Biochemist: One glutamate at this site sits amid leucines and aromatic rings, a negative charge on a greasy patch. It belongs to our target, a bacterial Fe-S oxidoreductase.

The target sequence: MNVPTLQKECRRCGTCCLKGGPALHPEDLSLLHDSYLLKEDLITIRQGEPLLTLSGEIPQPAPAELIKIRGRGTEWTCLFFDRHKTACVIYDHRPLECTLLQCWDTAELEKVAGKNLLKRDDIIELHDPVIPFIAAQNEQCSLHMLGVLLIRATQGQEHSSAMTQLTELVNADLAIRSRAYEKLQFSLELELFYFGRPLFLILSQFGITAREEHGILTLNTSSA

The starting nanobody: QVQLVESGGGSVQAGGSLRLSCAASGRTLRYYTVAWFRQAPGKERENVAVIGMLYGETYYAESVKGRFTISRDNAKNTVYLQMNSLKPEDTAVYYCAAKLASFKNIPDPEKYDYWGQGTQVTVSS

This is the structural model for those sequences.
């Protein structure tokens, strides 16, 4: 917003919703309890997950786990933004970050962004049968290793060895997700909340694409 | 591994509607991008619509925007193409195709690994 006018309230233009859904904080738990948000509306970004940056070409690891309202595929537009109505469909029940966002003055949002974030274990009940599968994913599918191998495969030496190890990680991730689905029969939308993005999809942001051959994934670098 | 079978084609008058189905077997489409392509006689195969099965994101060719709707039913491992306000220019063999999902959904047919046999759609004037 420009300087000539004092803007003191949201104009409901939807510009911020087009940039992505908010991350959740403990204050937002009531929205889940009151069913204004469902677990199916959420996606987990796991600690260490390689993220695209707007200005950098080197992936940056997520510094901490966070849960956000998911977008629509590769578009970051918030799930609750209705493009036809140019409006947030849950405006009166917006998460903390959305209520603090003042596009004319970001100071209050900056105080909370990236801090005191809601995590999956704040939402998933203590004995939920999905927990062992999440633990197996954390143990077998290290995002720290994914990030290291991604850099070696795309920017360093040891391309062939890094691609082999990446292939092992992405197939282990899918095996865990498949076994969890077979046992627990959760909705497709819950998979993104429980496990975050499939590793092969994360890698595709960085020019590593997957194909299925004989029941397993193989990875290749794309070229233009 | 993934076998795709199209159905629902046929003949219709201009202005009419058809619903195509693409049923998959062998593997769940959960982690796939599914697309409809079409090819008229003497023309190149062109993308019509794309859906990502995991997120539900869609893409439409400009020539069909507002008239065609792609949708999915994960429980039935099936993708649909609802074609409304059909024009003679929509006459073609329609193909369902699938590839493993990627961050960028590419409408290039050379990127798709699995293809159905095709179903004929004929729109008479």
């Amino acid at each position: 917003m420009n300087v000539p006018t004092l803007q003191k309230e949201c104009r409901r233009c939807g510009t911020c919703c087009l940039k992505g859904g908010p991350a959740l904080h403990p204050e937002d738990l009531s929205l889940l309890h009151d069913s204004y948000l469902l677990k199916e509306d959420l996606i987990t970004i796991r600690q260490g997950e390689p993220l695209l940056t707007l200005s950098g070409e080197i992936p940056q690891p997520a510094p901490a786990e966070l849960i956000k309202i998911r977008g629509r595929g590769t578009e970051w537009t918030c799930l609750f933004f209705d493009r036809h109505k140019t409006a947030c469909v849950i405006y009166d029940h917006r998460p903390l970050e959305c209520t603090l966002l003042q596009c004319w003055d970001t100071a209050e949002l900056e105080k909370v962004a990236g801090k005191n974030l809601l995590k999956r274990d704040d939402i998933i009940e203590l004995h939920d049968p999905v927990i062992p599968f999440i633990a197996a994913q954390n143990e077998q599918c290290s995002l720290h290793m994914l990030g290291v191998l991604l850099i070696r495969a795309t920017q360093g030496q040891e391309h062939s060895s890094a691609m082999t190890q990446l292939t092992e990680l992405v197939n282990a991730d899918l095996a865990i997700r498949s076994r969890a689905y077979e046992k627990l029969q959760f909705s497709l939308e819950l998979e993104l909340f429980y496990f975050g993005r499939p590793l092969f999809l994360i890698l595709s942001q960085f020019g590593i694409t997957a194909r299925e051959e004989h029941g397993i994934l193989t990875l290749n670098t794309s070229s233009a | 591994q993934v076998q795709l079978v199209e159905s629902g084609g046929g003949s219709v008058q201009a202005g009419g509607s058809l619903r195509l189905s693409c049923a998959a077997s062998g593997r769940t489409l959960r982690y796939y991008t599914v697309a409809w392509f079409r090819q008229a006689p003497g023309k190149e195969r062109e993308n019509v619509a794309v859906i990502g099965m995991l997120y539900g994101e869609t893409y439409y060719a400009e020539s069909v925007k507002g008239r065609f709707t792609i949708s999915r039913d994960n429980a039935k491992n099936t993708v649909y193409l609802q074609m409304n306000s059909l024009k003679p220019e929509d006459t073609a063999v329609y193909y369902c195709a699938a590839k493993l999902a990627s961050f960028k959904n590419i409408p290039d047919p050379e990127k798709y690994d699995y293809w159905g046999q095709g179903t004929q759609v004929t729109v008479s004037s």

What holds them together?

Structural biologist: The structures are predictions, and every binding outcome is computed from them rather than measured. Numbering is sequential along each chain, with no antibody scheme. Residues above 125 are the target's, and lower ones are the nanobody's unless I say otherwise. Your glutamate is Glu191, met by Arg30 and Tyr31 of CDR1. CDR2 lies against Leu188 and Leu192, and CDR3 against Phe200. Each variant is compared with the reference, the best design so far.

Biochemist: What does A101L do?

Structural biologist: Ala101, in CDR3, touches Phe200. The substitution is predicted to impair binding, so the starting design remains the reference. Leucine reaches Leu201 as well, but Phe103 loses Ser204 and Gln205. In this setting, the extra bulk may displace the loop.

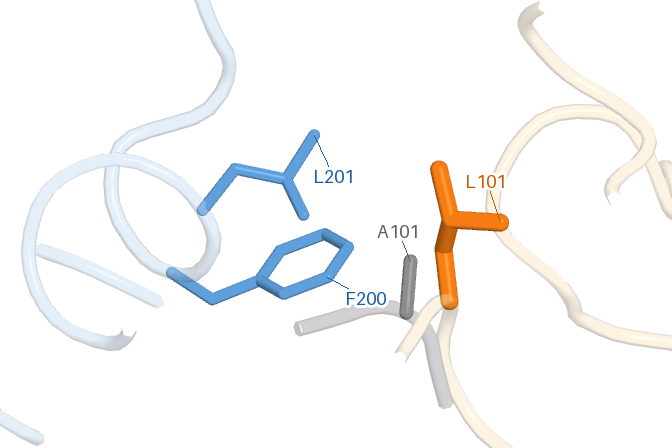
A101L beside the target's Phe200 and Leu201, with the old side chain gray, the new one orange and target residues blue. In every panel, a dashed line is a polar contact in that particular model; the discussion ignores those that don't recur across predictions.

Biochemist: And G52L + A101L + P107G?

Structural biologist: Gly52 in CDR2 and Pro107 in CDR3 have no lasting target contacts, while Ala101 meets Phe200. Computed binding goes up sharply, and this becomes the reference. Leu101 again spans Phe200 and Leu201, and Tyr55 gains a backbone hydrogen bond to the target's Arg70. Positions 52 and 107 still make no steady contact. Since A101L alone fares worse, one or both presumably help indirectly, perhaps by reshaping the loops.

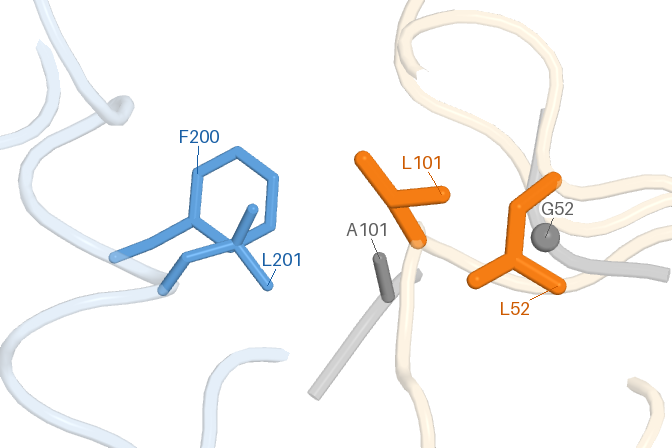
A101L and G52L, with the target's Phe200 and Leu201.

Biochemist: What about Y31M?

Structural biologist: Tyr31 rests on Leu174, Arg177, Glu191 and Pro198, hydrogen bonding to the glutamate. Methionine is predicted to improve binding and joins the reference. It gives up Glu191 but keeps the other three. A flexible, nonpolar chain may fit there more comfortably than a rigid ring.

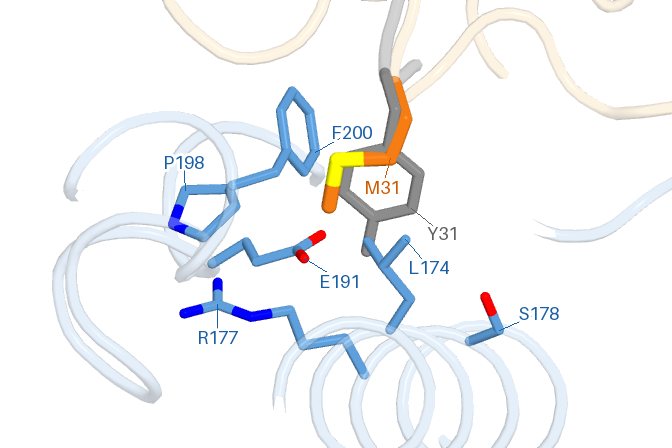
Y31M among the target's Leu174, Arg177, Glu191 and Pro198.

Biochemist: How does R27Y + L54M + L101F fare?

Structural biologist: Arg27, in CDR1, forms a salt bridge with Glu212 and a hydrogen bond to the Gly215 backbone. Leu54, in CDR2, contacts Leu188, Glu191, Leu192 and Pro198, and Leu101 covers Phe200 and Leu201. Computed binding goes down steeply. Tyr27 only grazes Leu174 and Ser178, Met54 retains just Leu192 and Pro198, and Phe101 keeps both partners. Lost charge pairing and thinner packing could each contribute.

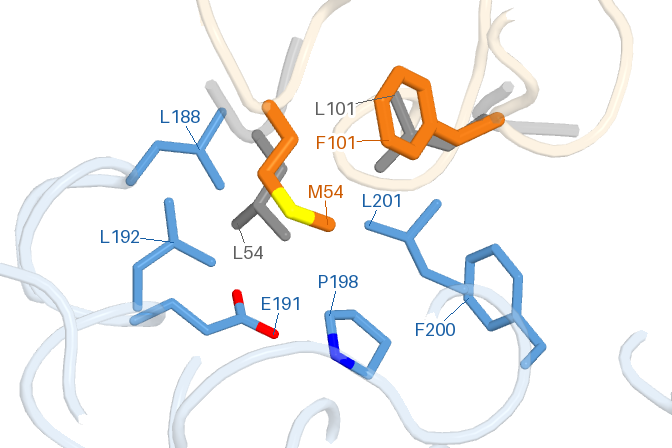
L54M and L101F near the target's Leu188, Leu192, Pro198, Phe200 and Leu201.

Biochemist: What happens with R30A?

Structural biologist: Arg30 pairs with Glu191, hydrogen bonds to Ser178 and lies along Tyr181 and Leu188. Trimming it is predicted to impair binding. Alanine keeps only Leu188, which suggests that arginine's reach and charge both serve this spot.

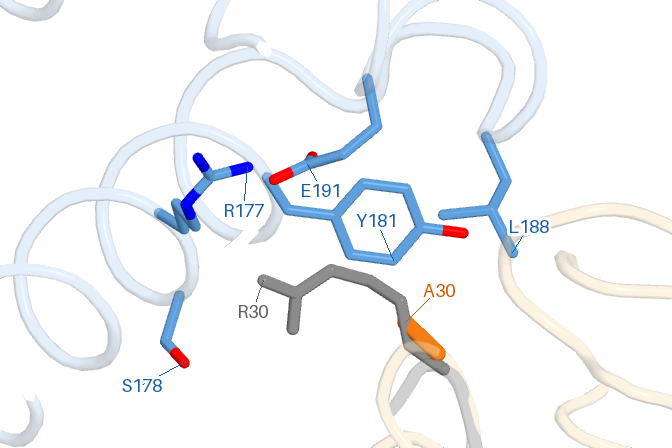
R30A with the target's Ser178, Tyr181, Leu188 and Glu191.

Biochemist: And M31R + F103N + K104H?

Structural biologist: Met31 sits against Leu174, Arg177 and Pro198. In CDR3, Phe103 brushes the target's Thr74, and Lys104 hydrogen bonds to the Ser204 backbone. Together the substitutions are predicted to impair binding severely. Arg31 finds Glu212 and Ser178 but leaves Arg177 and Pro198. Asn103 hydrogen bonds to the target's Thr74, while His104 has no steady partner. The new polar contacts apparently cannot repay the losses, though no single substitution can be blamed.

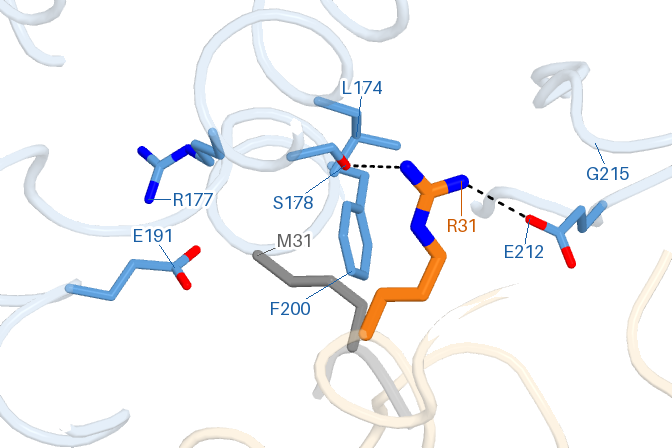
M31R near the target's Leu174, Arg177, Ser178 and Glu212.

Biochemist: What does L54N do?

Structural biologist: Leu54 nestles among Leu188, Glu191, Leu192 and Pro198. With asparagine, computed binding goes down a long way. The amide merely skims the patch and loses Pro198. It is close to leucine in size, so polarity is the likely problem: it must shed water to lie against mostly nonpolar neighbors.

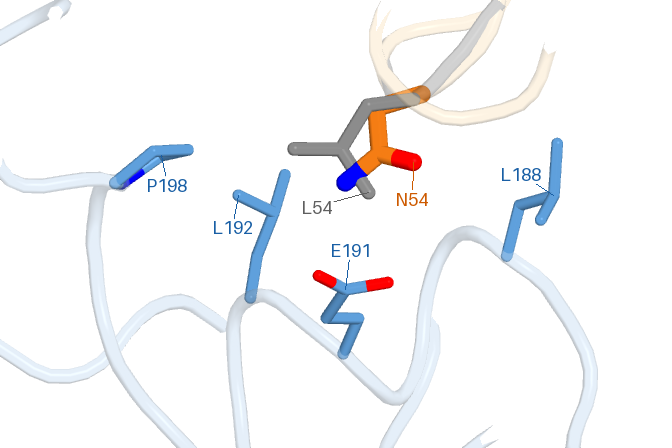
L54N with the target's Leu188, Glu191, Leu192 and Pro198.

Biochemist: And next door, Y55T?

Structural biologist: Tyr55 leans on Leu192 and Leu201, and its backbone hydrogen bonds to the target's Arg70. Threonine is predicted to impair binding. It makes only glancing contact with that arginine and Leu192. A small, partly polar side chain probably offers too little hydrophobic surface.

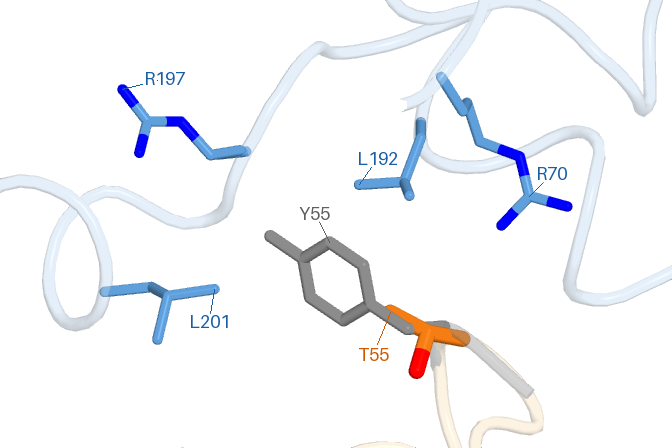
Y55T beside the target's Arg70, Leu192 and Leu201.

Biochemist: What about R30D?

Structural biologist: This replaces the arginine that engages Ser178, Tyr181, Leu188 and Glu191. Computed binding goes down heavily. Aspartate still touches Leu188 but brings its negative charge close to Glu191. Turning attraction into repulsion would explain why it costs more than alanine does.

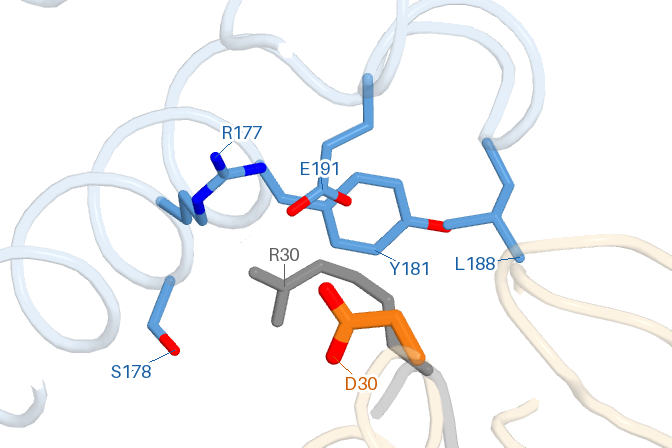
R30D near the target's Ser178, Tyr181, Leu188 and Glu191.

Biochemist: How about R30Y + E57Q + K104N?

Structural biologist: Arg30 has its Glu191 salt bridge, and Lys104 its bond to Ser204. Glu57, in CDR2, touches the target's Arg72 and hydrogen bonds to the backbone of the target's Gly73. The combination is predicted to impair binding greatly. Tyr30 packs widely and bonds to the Arg177 and Ser178 backbones, but cannot form a salt bridge. Gln57 shifts its hydrogen bond to the target's Thr74, and Asn104 holds nothing steadily. The missing charge at 30 is one plausible cause among several.

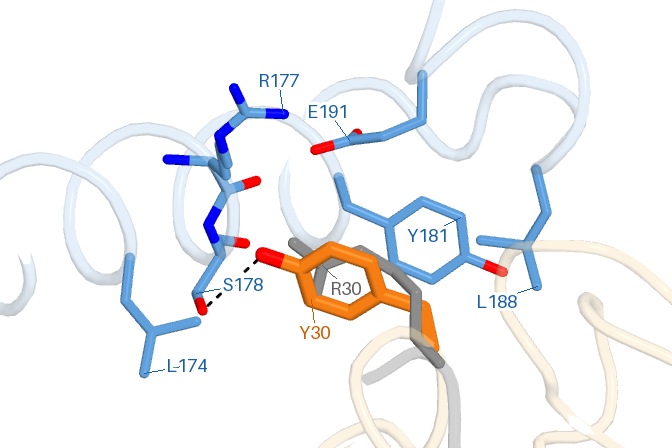
R30Y among the target's Arg177, Ser178, Tyr181, Leu188 and Glu191.

Biochemist: And R27E + E57Y + L101V?

Structural biologist: Arg27 holds Glu212 and Gly215, Glu57 meets the target's Arg72 and Gly73, and Leu101 covers Phe200 and Leu201. Here computed binding goes down by a wide margin. Glu27 faces the like charge of Glu212, and the shorter Val101 loses Leu201. Tyr57 lies along the target's loop from Gly71 to Gly73, bonding to its backbone. Repulsion is a reasonable suspect, but it isn't isolated.

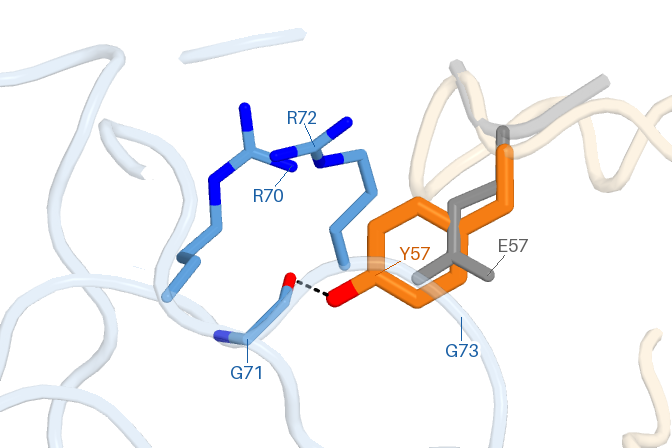
E57Y against the target's Arg70, Gly71, Arg72 and Gly73.

Biochemist: What does Y55K do?

Structural biologist: It removes the tyrosine that contacts Leu192, Leu201 and the target's Arg70. A large drop in binding is predicted. Lysine keeps Leu192 and hydrogen bonds to the backbone of the target's Gly71, but loses the other two. A positive charge may be unwelcome near the target's Arg70 and Arg197.

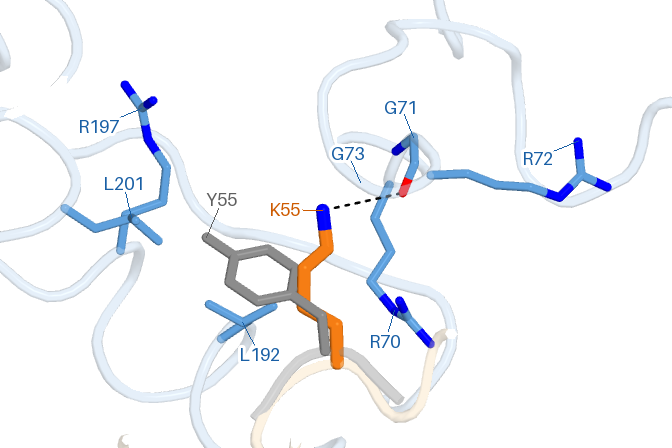
Y55K with the target's Arg70, Gly71, Leu192 and Arg197.

Biochemist: And L54G?

Structural biologist: Leu54 fills the space by Leu188, Glu191, Leu192 and Pro198. Without its side chain, computed binding goes down markedly. Glycine just grazes Leu188 and Glu189. Taken with the asparagine result, this suggests the position needs both bulk and hydrophobicity.

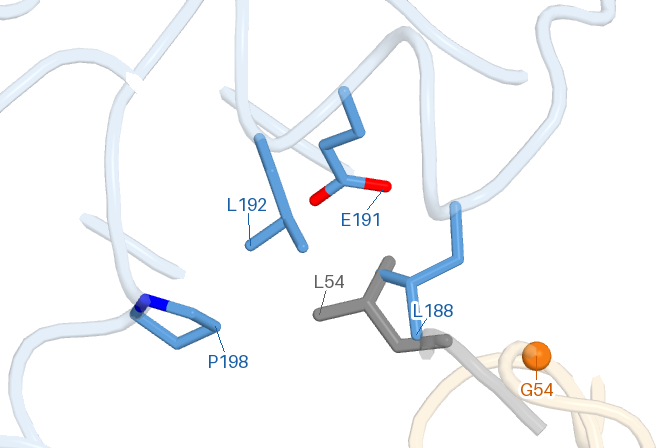
L54G beside the target's Leu188, Glu191, Leu192 and Pro198.

Biochemist: How does M31Y + L101G + K104R compare?

Structural biologist: Met31 contacts Leu174, Arg177 and Pro198, Leu101 lies over Phe200 and Leu201, and Lys104 bonds to Ser204. This variant is predicted to impair binding badly. Tyr31 regains its Glu191 hydrogen bond, but Gly101 scarcely reaches its partners, and Arg104 has no stable contact. Tyrosine already trails methionine at 31, and uncovering the hydrophobic pair may add to the cost.

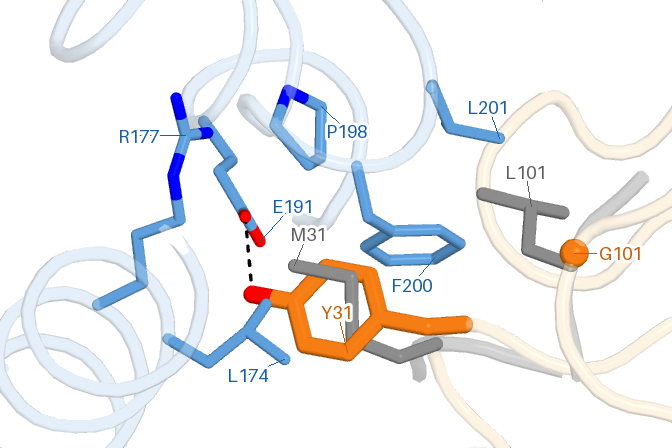
M31Y and L101G with the target's Leu174, Glu191, Pro198, Phe200 and Leu201.

Biochemist: What about Y32G?

Structural biologist: Tyr32, in CDR1, hydrogen bonds to Glu212. Computed binding goes down. Glycine makes no lasting contact, and Arg27 loses its bond to Gly215, so the tyrosine may also steady the loop.

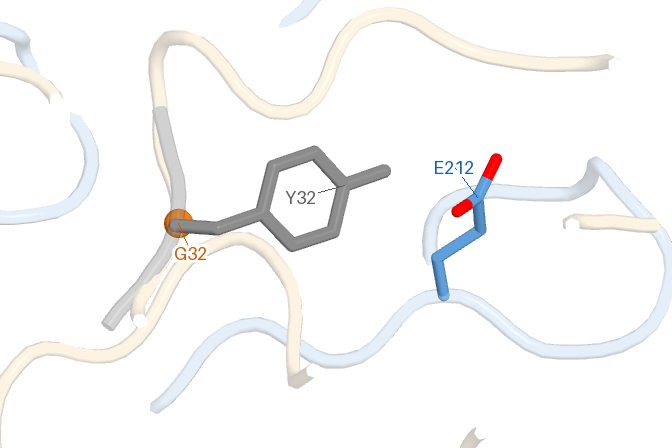
Y32G near the target's Glu212.

Biochemist: And Y55L?

Structural biologist: Again Tyr55 starts out against Leu192, Leu201 and the target's Arg70. Computed binding is essentially unchanged, and the reference keeps tyrosine. Leucine only brushes that arginine and Leu192, much as threonine does, so the contacts don't explain why it fares better. Its greater hydrophobicity may matter.

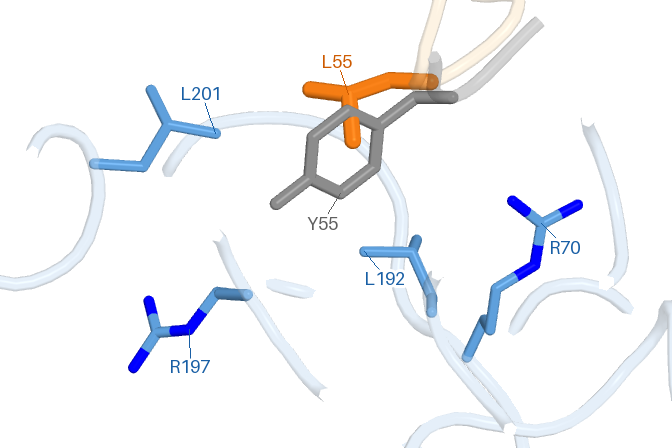
Y55L with the target's Arg70, Leu192 and Leu201.

Biochemist: Which design comes out best overall?

Structural biologist: The one carrying Y31M + G52L + A101L + P107G. It is predicted to bind far better than the start, and its modelled interface is confident.

Its sequence: QVQLVESGGGSVQAGGSLRLSCAASGRTLRMYTVAWFRQAPGKERENVAVILMLYGETYYAESVKGRFTISRDNAKNTVYLQMNSLKPEDTAVYYCAAKLLSFKNIGDPEKYDYWGQGTQVTVSS

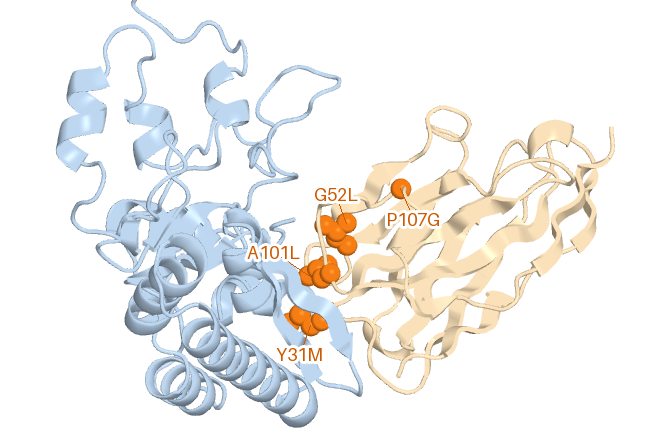
The final complex, with the target pale blue, the nanobody pale orange and the side chains that differ from the start as orange spheres.

Biochemist: So what does this target want from a binder?

Structural biologist: The predictions favor hydrophobic packing flanked by well-placed charges. Position 54 prefers leucine against Leu188, Leu192 and Pro198, and 55 takes tyrosine or leucine. At 31, methionine beats tyrosine despite losing a hydrogen bond. Leu100 and Leu101 cover Phe200, although leucine at 101 pays off only in the company of Leu52 and Gly107.

Around that core, they favor Arg30 paired with Glu191 and Tyr32 bonded to Glu212. Arg27 on Glu212 and Lys104 on Ser204 also look worth keeping, though they change only in combinations. They disfavor acidic residues facing the two glutamates, a polar or missing side chain at 54, and threonine or lysine at 55.